# Design review of an antibody Fv against a bacterial KTSC domain-containing protein

Target, a bacterial KTSC domain-containing protein: MTDWVYVRSSAIRKVGYESASQRMYIDFNDSDPYYEFYGVPESVFKEFVNADSVGRYYHDYIKDQYDC

Starting Fv, with heavy (HC) and light (LC) chains each numbered sequentially: VH: EVQLVESGGGLVQPGGSLRLSCAASGFTFSDYDMNWVRQAPGKGLEWVGEIEDKDNRYTTHYAESVKGRFTISRDDSKNSLYLQMNSLKTEDTAVYYCARTVFVEFRKNALVDVLDPWGQGTTVTVSS VL: DIVMTQTPLSLSVTPGQPASISCKSSQSLEITFGIIYLNWVLQKPGQSPQRLIYEASNRHSGVPDRFSGSGSGTDFTLKISRVEAEDVGVYYCMQNRDGKTFGQGTKLEIK

Backbone model:
């Protein structure tokens, strides 16, 4: 079961994570379907959803780092 | 100030169809996910389904008991939520409530969804 | 589907005495991030349902502090420290981890 967290962000609605497979999912506002990221450590997922700006964290540390 | 008012309930025969409406006021309707919840006479609450807001592409989700028979839609220009019920069964007899999803921050950046408010309900009776 | 089971289904309480309602889920409602997808809803006689508690233990605005929620994983409890006449109604637990599913309800009466 994917663990989903709704987040406060203008760009991102929710982030999903599967610890067994280290897969992360991002459901962007105005995007369909959600994006999938591979090889994401649980610590990165936790830092991401706890970041001061979830959108900025995505651009700085997720985008182009964990492409499927 | 925030209000939801259901209408369109009535008596219908098994196999028939009925369309319920929910009129919203006091908030920016297009910014919120909306839900239908029903309550059979003398029974508990049963979630029927939801429709997500405009930014989330109006995606719908349904309880298994109604999937394929019920359709949730909305018209943001009219601040209205709809439930189209087809192939009605006696088991669909219930009071139908609409309810708004509100996201509440319970820690930094993390939100949980809650249903608030609920409408007063509209009664659907499916019988011969 | 996640099945929600409430006990007891009916509860008769002397005013001023405590009440406790149990809710159990067929699957964990707590994710590894520590979010608990469990809510309590109250339906007073002749009224629409209203929110009571979210994320297992957080009271909604306007809910008296005699109401408290607790629990984790699959086992949850709603407690009322001193029951008052206005507390009568049916209490539902509801999971929102995967769709939404309500318990059967617990009817609280004053005796």
């Amino acid at each position: 079961m994917t663990d989903w967290v709704y987040v406060r962000s203008s760009a991102i609605r929710k982030v999903g994570y599967e610890s067994a497979s280290q897969r992360m999912y991002i459901d962007f506002n105005d995007s369909d379907p959600y994006y999938e990221f591979y090889g994401v450590p649980e610590s990165v997922f936790k830092e991401f959803v706890n970041a001061d700006s979830v959108g900025r964290y995505y651009h700085d540390y997720i985008k182009d780092q964990y492409d499927c | 100030e925030v209000q939801l008012v259901e209408s369109g309930g009535g008596l219908v025969q098994p196999g028939g169809s009925l369309r319920l409406s929910c009129a919203a006021s006091g908030f920016t309707f297009s910014d919120y996910d909306m839900n239908w919840v029903r309550q059979a006479p003398g029974k508990g609450l049963e979630w029927v389904g939801e429709i997500e807001d405009k930014d989330n592409r109006y995606t719908t989700h349904y309880a298994e008991s109604v999937k394929g028979r019920f359709t949730i839609s909305r018209d943001d220009s009219k601040n209205s939520l709809y439930l189209q019920m087809n192939s009605l069964k006696t088991e669909d007899t219930a009071v139908y409530y609409c309810a708004r999803t509100v996201f509440v921050e319970f820690r930094k950046n993390a939100l949980v969804d809650v249903l608030d408010p609920w409408g007063q309900g509209t009664t659907v009776t499916v019988s011969s | 589907d996640i099945v929600m089971t409430q006990t007891p289904l009916s509860l008769s309480v002397t005013p001023g005495q405590p009440a406790s309602i149990s809710c159990k889920s067929s699957q964990s409602l707590e994710i590894t991030f520590g979010i608990i997808y469990l809510n309590w809803v109250l339906q007073k006689p002749g009224q629409s349902p209203q929110r009571l508690i979210y994320e297992a233990s957080n009271r909604h605005s306007g809910v008296p502090d005699r109401f408290s929620g607790s629990g984790s994983g699959t086992d949850f409890t709603l407690k009322i420290s001193r029951v008052e006449a206005e507390d009568v109604g049916v209490y539902y637990c509801m999971q929102n981890r995967d769709g939404k599913t309500f318990g059967q309800g617990t009817k609280l009466e004053i005796k």

All structures were computed, and every statement about binding rests on a prediction rather than a measurement.

## HC A110->I

With HC A110->I in CDR-H3, the Fv was predicted to bind far more tightly, and this variant became the baseline. The alanine had only grazed target Y6, whereas isoleucine packed against target V5, probably filling underused hydrophobic space. Hydrogen bonds also appeared from HC N109 to the target D52 backbone and from LC T32 to target E42.

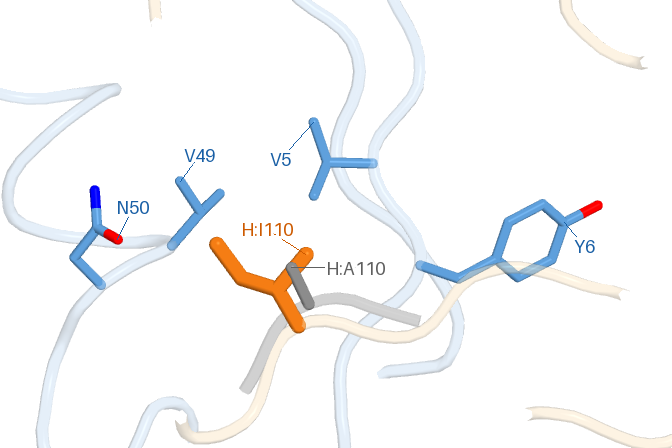
HC A110->I near target V5, Y6 and V49, with the old side chain gray, the new one orange and target residues blue. Only one of the repeated predictions is pictured each time, with dashes for its possible hydrogen bonds; the text goes by what most predictions agree on, which may be fewer bonds.

## HC N56->F, HC N109->S and HC L111->F

Combining HC N56->F, N109->S and L111->F underperformed badly in silico. In CDR-H2, F56 spread from target R13 onto I12 and D27 through N29. HC S109 traded hydrogen bonds to the target A51 and D52 backbone for one to V49, while HC F111 kept leucine's contacts. Broader packing did not rescue the set, which was dropped.

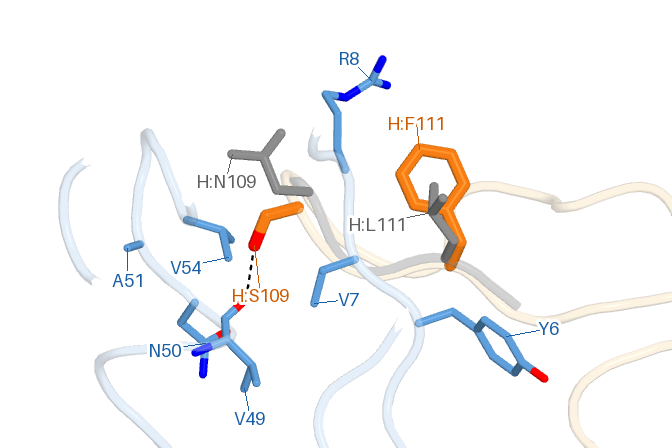
HC N109->S and L111->F beside target Y6, V7, R8 and V49.

## HC F103->L and LC Y37->N

HC F103->L with LC Y37->N came out about level in the prediction, leaving the baseline unchanged. Leucine still rested against target Y6, but the shorter LC N37 lost tyrosine's hydrogen bond to the target W4 backbone. Neither aromatic ring appeared essential in this pairing.

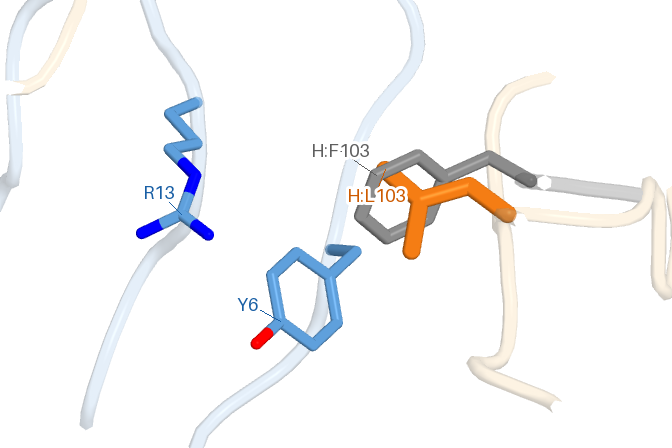
HC F103->L with target Y6 and R13.

## HC D33->N and HC I110->A

The variant carrying HC D33->N and I110->A was far inferior by the score and was discarded. Neutralizing D33 in CDR-H1 removed its salt bridge to target R13, and alanine gave up the packing against target V5. The reversion alone could plausibly explain the loss, so the bridge's value remained uncertain.

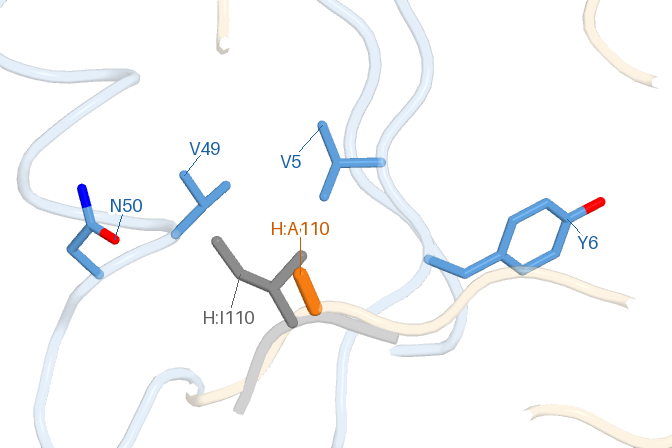
HC I110->A near target V5, Y6 and V49.

## HC N109->Y

On its own, HC N109->Y was predicted to bind more weakly and was not kept. The main-chain hydrogen bond with target R8 survived, and the ring lay against target R8 and D52, but the bonds to the target A51 and D52 backbone disappeared. This suggested that a compact hydrogen-bonding side chain suited the site better than a bulky ring.

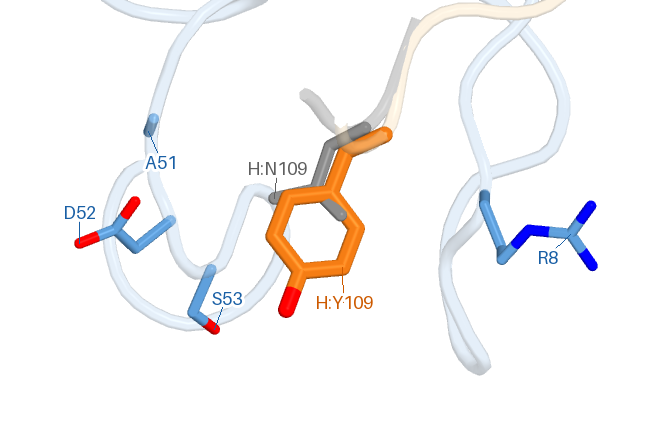
HC N109->Y among target R8, A51 and D52.

## HC D55->G

HC D55->G in CDR-H2 made little predicted difference, so the baseline stood. Glycine removed a negative charge near target D30 while preserving the main-chain hydrogen bond to it. Either the repulsion was mild or added flexibility offset the relief.

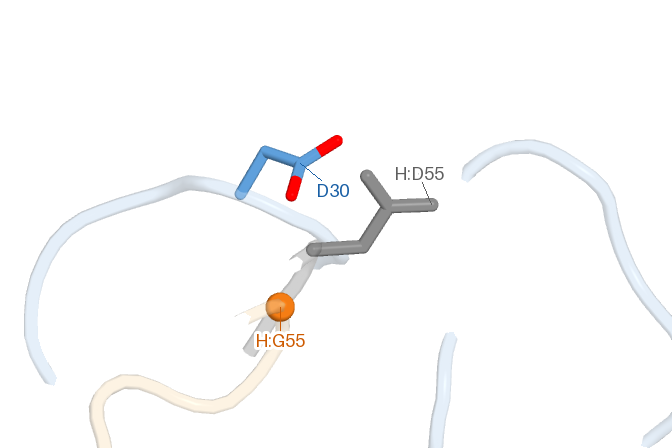
HC D55->G next to target D30.

## HC E52->S, LC I31->H and LC I35->W

Together, HC E52->S, LC I31->H and LC I35->W came out far behind in the prediction and were dropped. Serine lost the salt bridge to target R13. In CDR-L1, H31 reached beyond target D3 to V5 and F45, and W35 stayed against target V5. The missing charge pair or crowding near V5 may have been responsible.

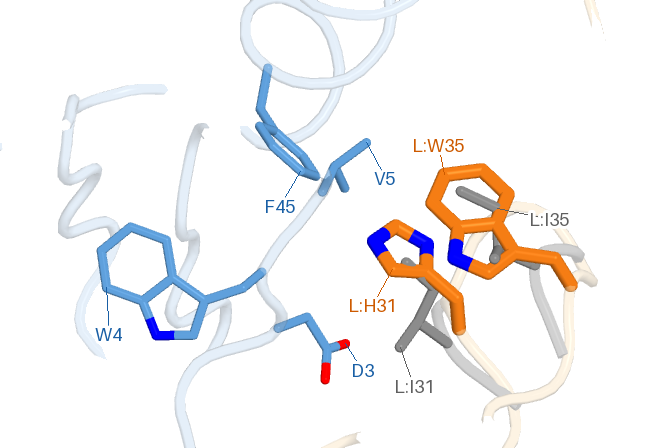
LC I31->H and I35->W with target D3, V5 and F45.

## HC N109->S, HC L111->F and LC I31->T

HC N109->S and L111->F, now with LC I31->T, were expected to hurt greatly and were not adopted. HC S109 kept only its main-chain bond with target R8, while the other replacements retained their partners. Elsewhere, HC E52 lost its bridge to target R13. Phenylalanine at HC 111 may have shifted the fit, although its effect was never isolated.

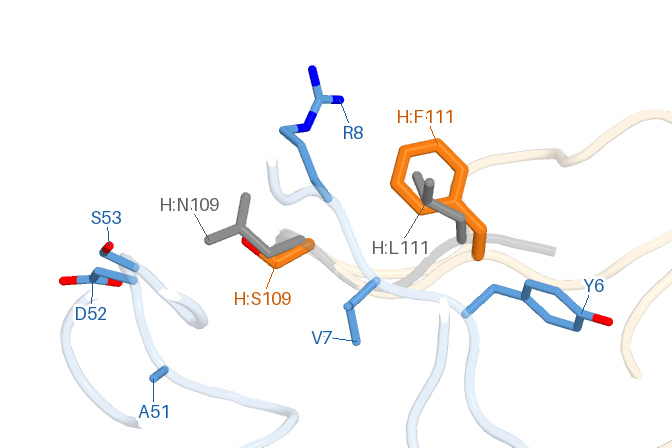
HC N109->S and L111->F near target Y6, R8, A51 and D52.

## HC D55->L, HC V104->L and HC N109->S

The combination of HC D55->L, V104->L and N109->S outperformed the baseline in silico and replaced it. HC L55 packed against target N29, giving up both the backbone bond and the charge repulsion with target D30. HC L104, like valine, made no stable contact. Here HC S109 preserved asparagine's bonds to the target R8, A51 and D52 backbone. Serine was evidently tolerable, but no single replacement could be credited.

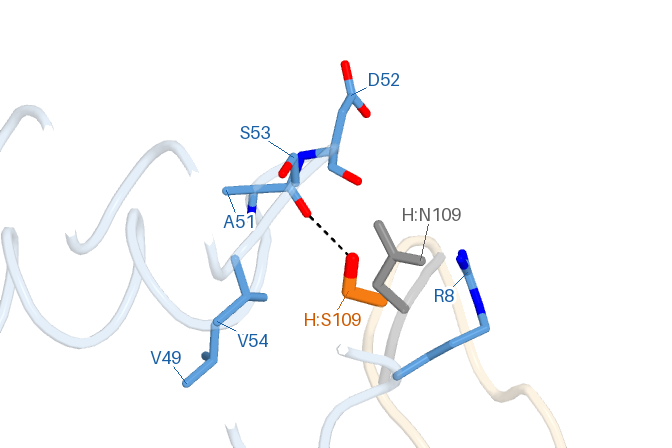
HC N109->S beside target R8, A51 and D52.

## HC K108->D, HC L111->Q and LC T32->W

With HC K108->D, HC L111->Q and LC T32->W, the Fv was predicted to bind far more weakly, and the baseline stayed. The charge reversal removed a salt bridge to target D52. Glutamine kept leucine's contacts but put a polar group against target Y6 and V7, a likely cost. Tryptophan exchanged a hydrogen bond to target E42 for broad packing that included target V5, Y17 and F45.

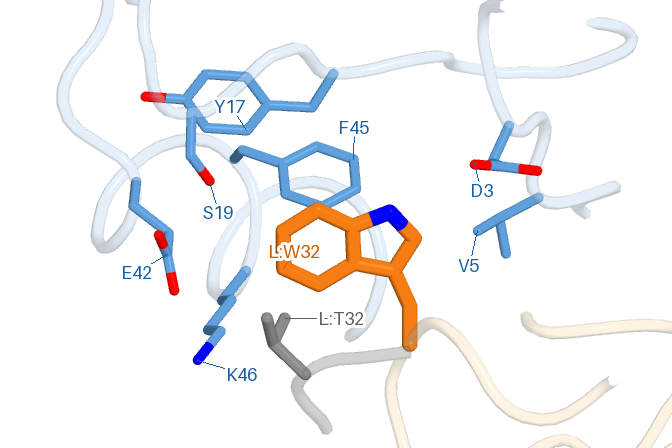
LC T32->W among target V5, Y17, E42, F45 and K46.

## HC D33->R and HC S109->I

Pairing HC D33->R with S109->I was greatly inferior by the score, and neither was kept. Arginine hydrogen-bonded to target Y6 but set a positive charge beside target R13, where a salt bridge had been. Isoleucine touched target V7, yet its side chain could not bond to the target A51 and D52 backbone. Either polar loss could have mattered.

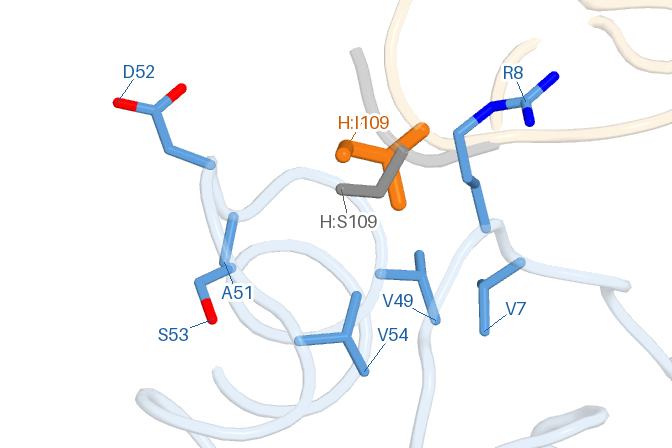
HC S109->I with target V7, R8, A51 and D52.

## HC R57->N and HC F103->M

HC R57->N plus F103->M underperformed in silico and was set aside. The CDR-H2 arginine had lain along target D30 and S31, bonding to the S31 backbone, whereas asparagine only bonded to target D32. Methionine maintained the contact with target Y6, making the loss of arginine's reach the likelier cause.

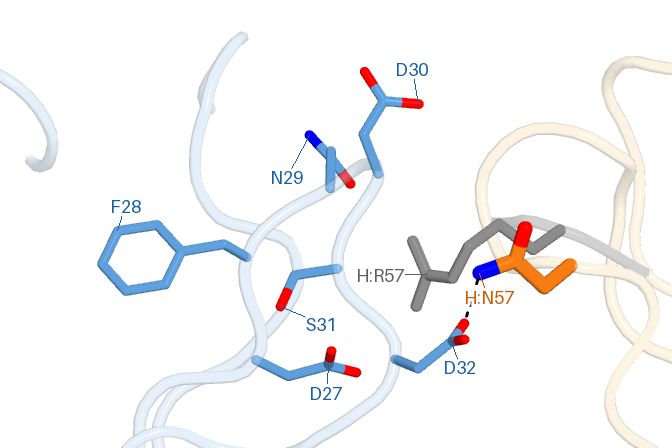
HC R57->N beside target D30, S31 and D32.

## HC K108->P and LC T32->I

HC K108->P with LC T32->I came out ahead in the prediction and became the baseline. Proline kept the backbone hydrogen bond to target R8 but lost contact with target N50 and the bridge to D52. Isoleucine gave up the bond to target E42 and nestled against target V5, F45 and K46. Better hydrophobic packing, a stiffer CDR-H3, or both may have outweighed those losses.

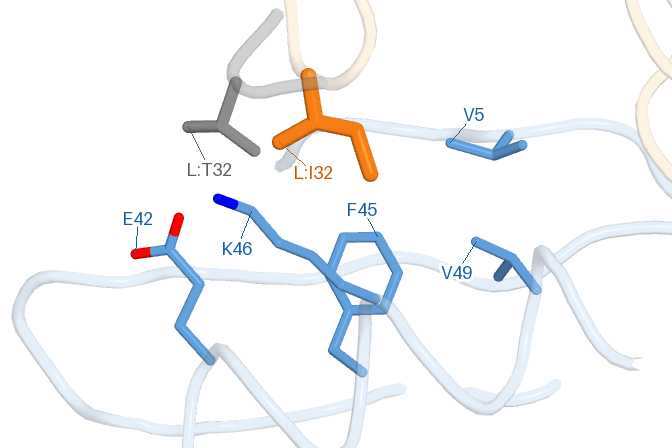
LC T32->I near target V5, E42, F45 and K46.

## HC S109->N and LC I31->R

The replacements HC S109->N and LC I31->R were expected to hurt considerably and were dropped. Asparagine bonded to the target backbone at A51 and D52 instead of V49 and A51, and arginine added a salt bridge to target D3. These contacts did not explain the result, although some packing was lost elsewhere, including HC I110 against target V49.

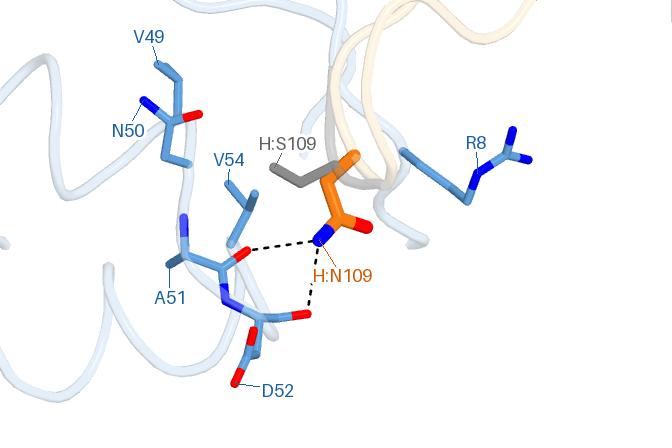
HC S109->N with target R8, V49, A51 and D52.

## HC R57->H, HC F103->V and HC L111->M

HC R57->H, F103->V and L111->M together fell far behind in the prediction and were not kept. Histidine held the bond to the target S31 backbone but lost the one to N29, and its packing moved to target D32. Valine and methionine retained their predecessors' partners, though possibly with a poorer fit.

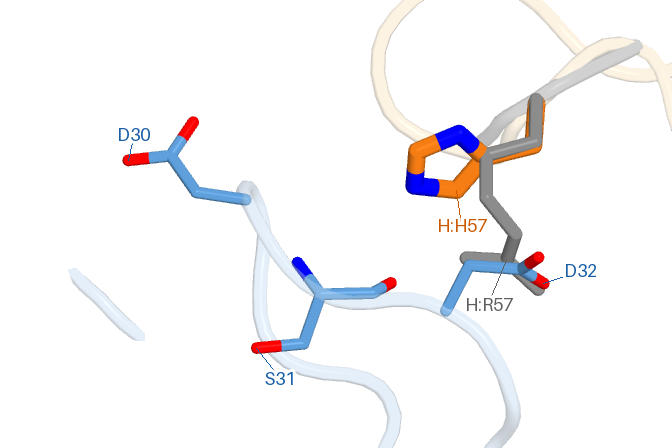
HC R57->H near target D30, S31 and D32, with the old binder laid onto the new pose.

## The final design and what the predictions favored

The best design carried HC D55->L, V104->L, K108->P, N109->S and A110->I, plus LC T32->I. It was predicted to bind far more tightly than the starting Fv, with a confidently modelled interface.

Final sequence: VH: EVQLVESGGGLVQPGGSLRLSCAASGFTFSDYDMNWVRQAPGKGLEWVGEIEDKLNRYTTHYAESVKGRFTISRDDSKNSLYLQMNSLKTEDTAVYYCARTVFLEFRPSILVDVLDPWGQGTTVTVSS VL: DIVMTQTPLSLSVTPGQPASISCKSSQSLEIIFGIIYLNWVLQKPGQSPQRLIYEASNRHSGVPDRFSGSGSGTDFTLKISRVEAEDVGVYYCMQNRDGKTFGQGTKLEIK

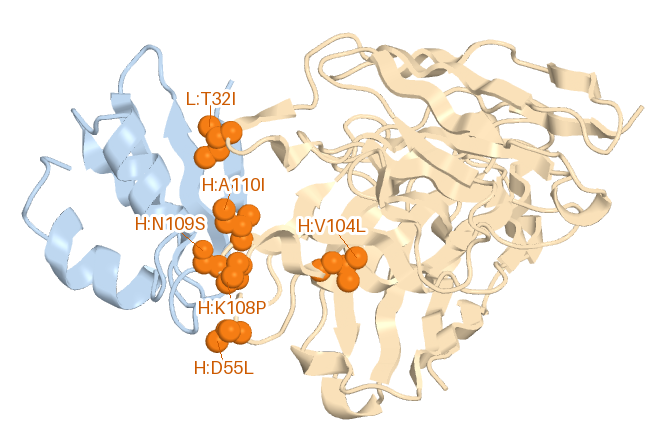
The final complex, with the target pale blue, the binder pale orange and side chains that differ from the start as orange spheres.

The predictions favored a CDR-H3 whose backbone paired with target Y6 and R8, supported by medium-sized hydrophobic side chains. Isoleucine at HC 110, against target V5 and V49, gave the only isolated gain, and LC I32 extended that packing toward target F45. HC 109 did best as a small hydrogen-bond donor facing the target backbone around A51.

The leading designs also kept HC L111, acidic HC D33 and E52 around target R13, and the long HC R57 along target N29 through S31. Every variant that altered these lost ground, though always alongside other replacements. HC 55 and LC 37 appeared more tolerant.

The predictions argued against bulky or nonpolar side chains at HC 109, positive charge facing target R13, and large aromatic replacements that merely widened the contact area.